The starting design is a 93-residue minibinder that lays its first helix across a target helix and pairs its third strand with the edge of the target's sheet. The target is Late endosomal/lysosomal adaptor and MAPK and MTOR activator 5, from Filarioidea.

Target sequence: MESQLEKLADEMVTKEQVKGVLCADESGLNVCSRGTLSNAAGDAAVNLLKLASNLEPSLPMSSIVIELTGIDGSALYMTKEGALTTAVHRIDRKSRDFD

Starting sequence: NNETITVTVIVKVGDEVEKVTVNVGEGGKVSSLLKIAKILAKDYAEEAIKLLPEVNPIFKKALKSGEPVKFELRIFLPKKKRTYTFIFIVKKN

Predicted structure:
Amino acid sequence: MESQLEKLADEMVTKEQVKGVLCADESGLNVCSRGTLSNAAGDAAVNLLKLASNLEPSLPMSSIVIELTGIDGSALYMTKEGALTTAVHRIDRKSRDFD
Amino acid sequence: NNETITVTVIVKVGDEVEKVTVNVGEGGKVSSLLKIAKILAKDYAEEAIKLLPEVNPIFKKALKSGEPVKFELRIFLPKKKRTYTFIFIVKKN
């Protein structure tokens, strides 16, 4: 299981728009991460999804999508699938010229 | 039936969490959902502040320098056709 997740994470960060990925278990422990996302981000991502579910407690957490956008045109997307919380750090390269 | 609730908060970064001010954006009134969103806004800001420095060096640098930084948290509930939008203006004193 972990090696399959690590292969998927490695594949995702080869995409130009994807700068980091993280998968955490329900306790917030990092199962796998790559790029800009570190072990410390897992706890916060899991907690944020739990807090978001309190807005509509009758809905499953898997139906919630969180987008956190900053000032550099980057976004952090967080979802839950099964027992895993996945966070993906993306930058829309079409709209940026830093590069 | 598509409802967007906009909440603006003011938060300090690091170990100091100062006053969290929740403001209601304009548009429709959804008073029960808004009450829940206002209660949760501080906790959302605290978790977002832990995540953004990990992925956004410009945000991290601005916070250390004391410059105000704006970011948005959107929570999509597509089955209910609802989006909650939280706008945070964060400044370290």

Binder residues 72, 74 and 76 make backbone hydrogen bonds with target T69, E67 and V65, while the fourth strand reaches target L55 and E56. All structures and effects on binding described here are computed estimates, not measurements.

According to the structural model, K35G leaves binding essentially unaffected. Neither lysine nor glycine keeps a contact with the target from this first-helix position, and the starting design remains the parent sequence.

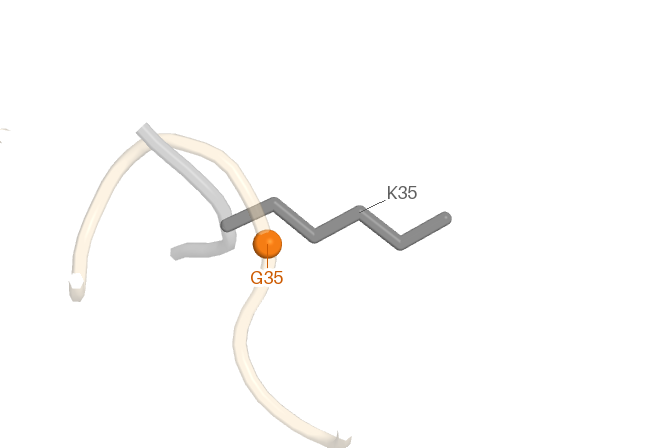
K35G, with the old side chain in gray and the new residue in orange; target residues, blue in other close-ups, are too distant to appear. Each close-up shows one of several predicted models, with close polar atoms joined by dashes; the text counts only contacts that most of the models share.

Within the binder, the D43M change is not predicted to alter affinity appreciably. Both side chains rest on target L51 from the first helix, and the greasier methionine brings no evident advantage. D43 stays.

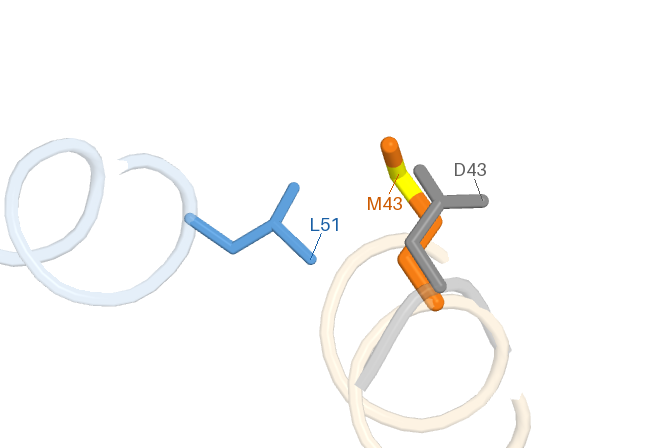
D43M beside target L51.

There is reason to expect that R82Y makes binding neither stronger nor weaker. The fourth-strand arginine forms a salt bridge with target E56, which tyrosine only grazes, so that charge pair appears dispensable here. The mutation is not kept.

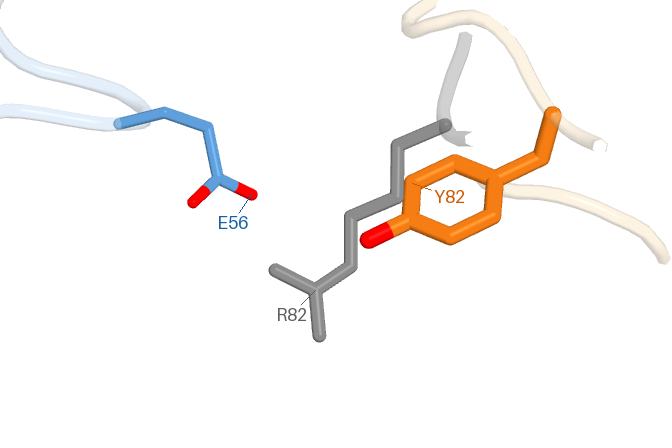
R82Y beside target E56.

From what the model says, E54L+L77W likely enhances binding. Helix position 54 trades a hydrogen bond to target S38 for nonpolar contact with target A40. On the third strand, tryptophan keeps leucine's contacts with target E56, L59 and I64 and adds L55 and S63. Either mutation could help by burying more surface, but their shares cannot be separated. This variant becomes the parent sequence.

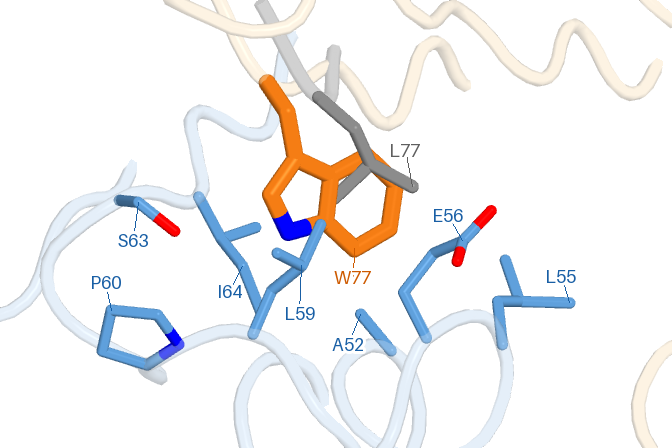
L77W among target L55, E56, L59, S63 and I64.

What happens to predicted binding with K50Y+K80F is that it goes down. Helix position 50 loses target A44, while the loop phenylalanine extends from target L59 to P60 and S63. The binder shifts, and its D43 and Y44 lose contacts with the target helix, which may outweigh the added loop packing. Neither mutation is retained.

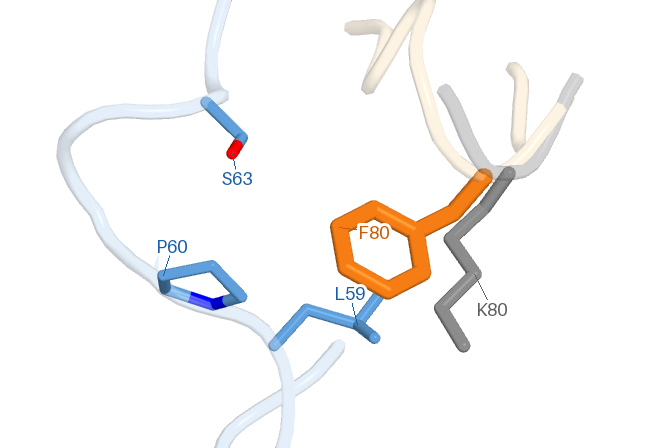
K80F with target L59, P60 and S63.

According to the structural model, Y44I increases binding. The helix tyrosine touches target L48, L51, A52 and L55 and hydrogen bonds to the backbone of L51, whereas isoleucine touches only L51. Binder I36 gains contact with target L55, and binder N56 with target I71, so a smaller side chain may let the helix settle better. Y44I joins the parent sequence.

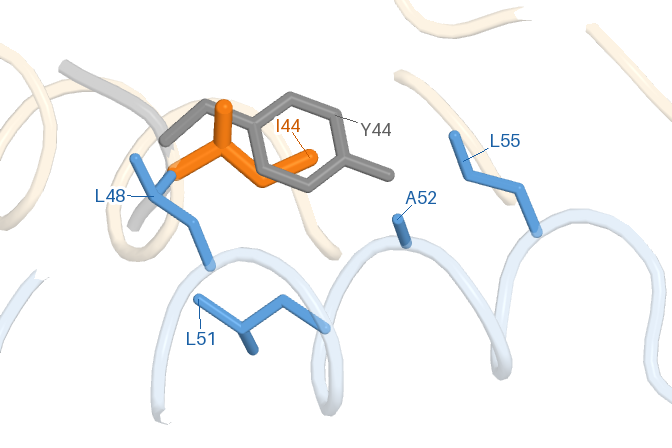
Y44I facing target L48, L51, A52 and L55.

Within the binder, the I44F change decreases predicted affinity. Phenylalanine regains tyrosine's reach, adding target L48, A52 and L55 to the contact with L51. Both aromatics fare worse than isoleucine despite touching more of the target, suggesting that the bulky ring is the difficulty. I44 stays.

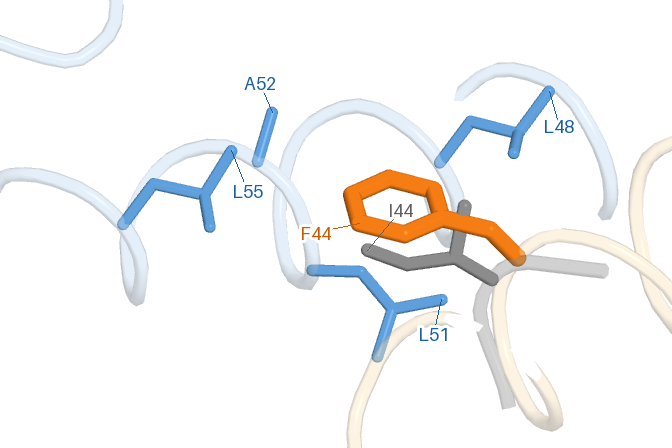
I44F facing target L48, L51, A52 and L55.

There is reason to expect that W77Y makes binding stronger. Tyrosine keeps target E56, L59 and I64, gives up S63, and both lies against A52 and hydrogen bonds to its backbone. A ring with a polar tip seems to suit this partly nonpolar site at the end of the target helix. Y77 is carried forward.

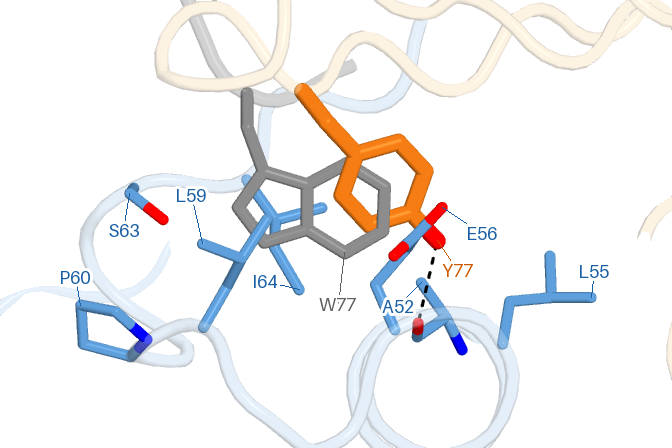
W77Y among target A52, E56, L59, S63 and I64.

From what the model says, L33F+A48S likely has little effect on binding. Before and after, helix position 33 only brushes target E56, and position 48 only brushes target L48 and L68. Such marginal contact may explain the tolerance. The parent sequence is unchanged.

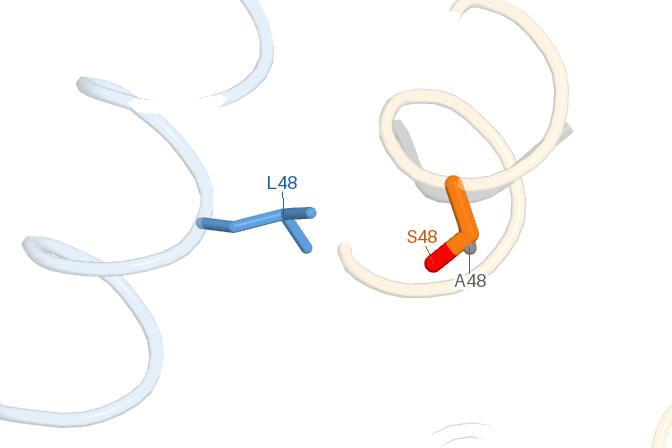
A48S near target L48.

With E67K+Y77L, predicted binding stays put. Binder loop position 67 has no lasting target contact in either form. Leucine at 77 keeps target E56, L59 and I64 but loses the packing and hydrogen bond at A52. The contacts do not explain why this costs so little, and the result cautions against treating that bond as essential. Neither mutation is adopted.

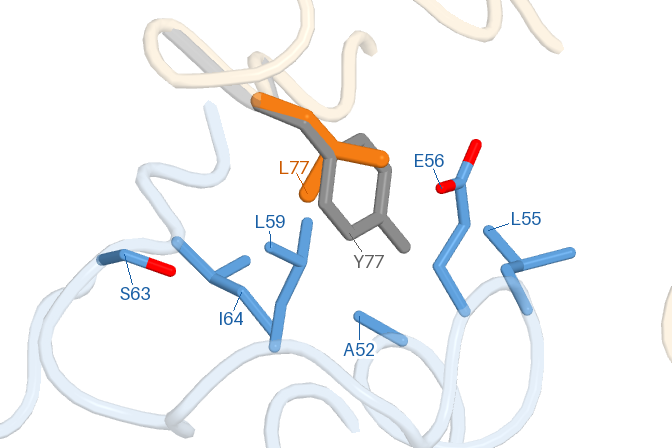
Y77L among target A52, E56, L59 and I64.

According to the structural model, I44K+E47L greatly decreases binding. Lysine gives up target L51 and only skims L55. At binder position 47, leucine moves onto target L51, abandoning glutamate's hydrogen bond to target N47 and its packing on N47 and L48. The binder shifts, pulling its I36 and L40 off target L55. A charge facing leucines and a lost polar anchor are both plausible causes, and both mutations are dropped.

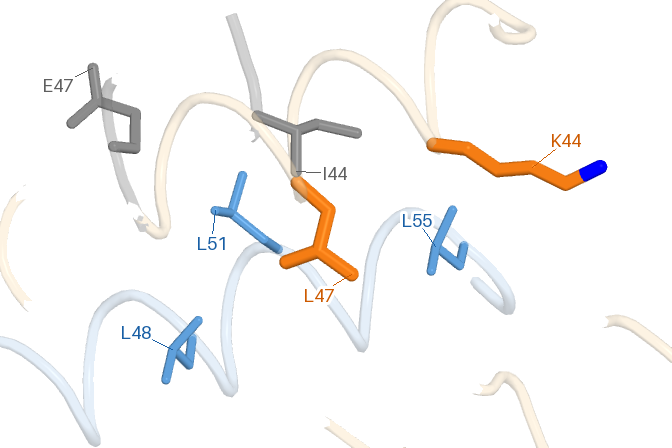
I44K+E47L with target L48, L51 and L55.

Within the binder, the V55I change leaves computed affinity about the same. At the end of the helix, isoleucine keeps target L68 and L76, exchanges G70 for H89, and adds a backbone hydrogen bond to target S74. The site seems to accommodate the extra carbon without rewarding it, and V55 remains.

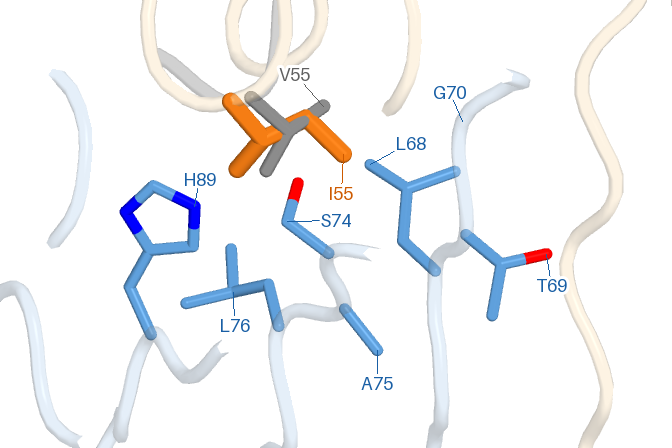
V55I among target L68, G70, S74, L76 and H89.

There is reason to expect that E72L+Y84Q makes binding much weaker. Position 72 keeps its backbone pairing with target T69. On the fourth strand, glutamine preserves the hydrogen bond to target E56 but loses tyrosine's contact with target L55. Binder L51, L54 and N56 also lose contacts. The missing ring may matter, though neither mutation is tested alone. The parent sequence stands.

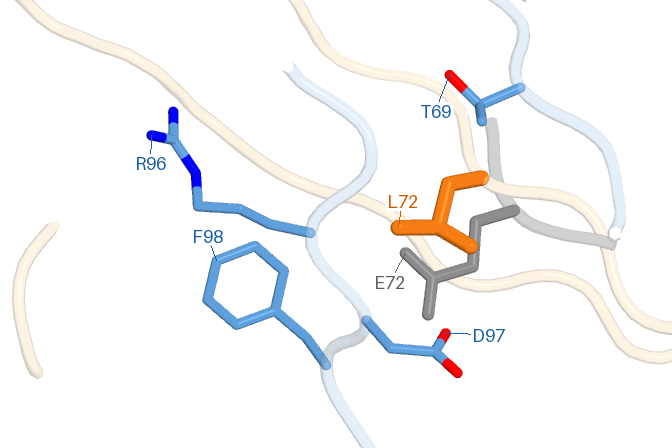
E72L with target T69, R96, D97 and F98.

From what the model says, A37G+K50M likely diminishes binding. Glycine removes a faint contact with target L55, and methionine scarcely reaches target A44, where lysine had rested. Both sit in the first helix, which glycine could loosen, and nearby binder L40 loses target N54. The variant is set aside.

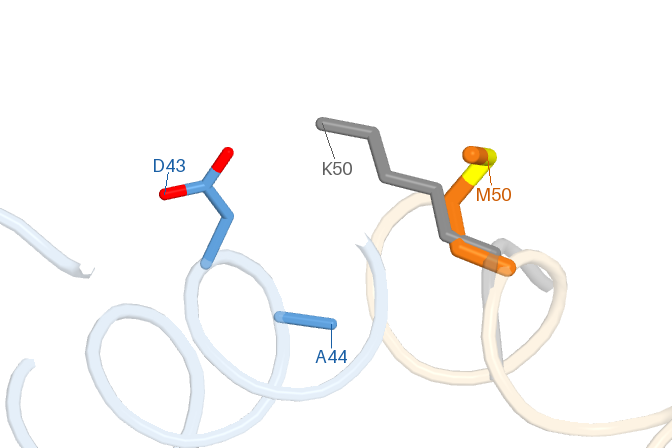
K50M near target D43 and A44.

What happens to predicted binding with I75E is that it goes down sharply. Isoleucine on the third strand sits against target A52 and I66. With glutamate, the binder cannot be placed reliably, so new contacts are unknown. The likely cost is burying a charge in a nonpolar site, and I75 is retained.

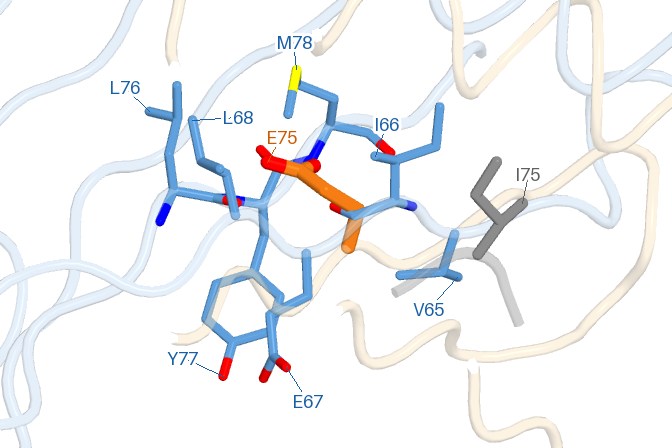
I75E overlaid on the parent sequence's pose, near target V65, I66, E67 and L68.

According to the structural model, K50M alone leaves binding largely unaffected. Contact with target A44 again becomes slight, apparently at little cost. This points to A37G, alone or in combination, as the source of the decline with A37G+K50M. K50 stays.

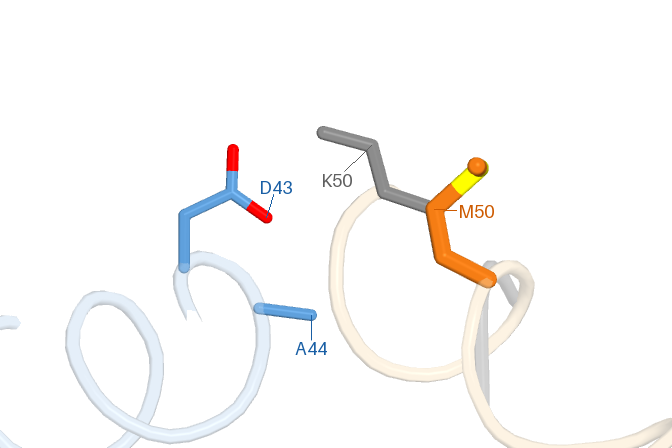
K50M on its own, near target D43 and A44.

The best design overall carries Y44I+E54L+L77Y. It is predicted to bind far better than the starting design, with a confidently modelled interface.

Final sequence: NNETITVTVIVKVGDEVEKVTVNVGEGGKVSSLLKIAKILAKDIAEEAIKLLPLVNPIFKKALKSGEPVKFELRIFYPKKKRTYTFIFIVKKN

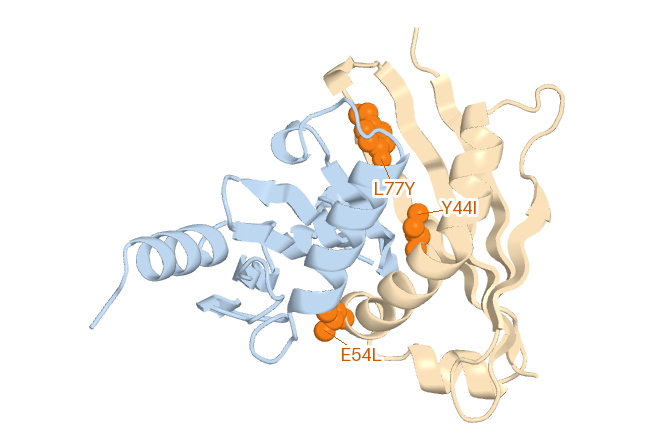
The final complex, with the target in pale blue, the binder in pale orange and the side chains of Y44I+E54L+L77Y as orange spheres.

Against this target, the predictions favor a paired edge strand backed by a largely nonpolar helix face. Binder positions 72, 74 and 76 supply the backbone pairing, and hydrophobic L73 and I75 cover target L48, A52, I66 and L68. At binder position 77, tyrosine is preferred to tryptophan, although leucine does comparably alongside E67K. On the binder helix, position 44 favors compact isoleucine over an aromatic ring, leucines occupy 51 and 54, and position 55 accepts valine or isoleucine. Binder A37, E47 and Y84 are worth keeping, though the evidence for them, as for L54, comes from paired mutations.

The predictions argue against a charge at binder position 75 and, less certainly, against a charge at 44 or glycine at 37. Positions 35, 43 and 82 tolerate the replacements tried but gain nothing from them, and a side chain that touches more of the target does not by itself improve predicted binding.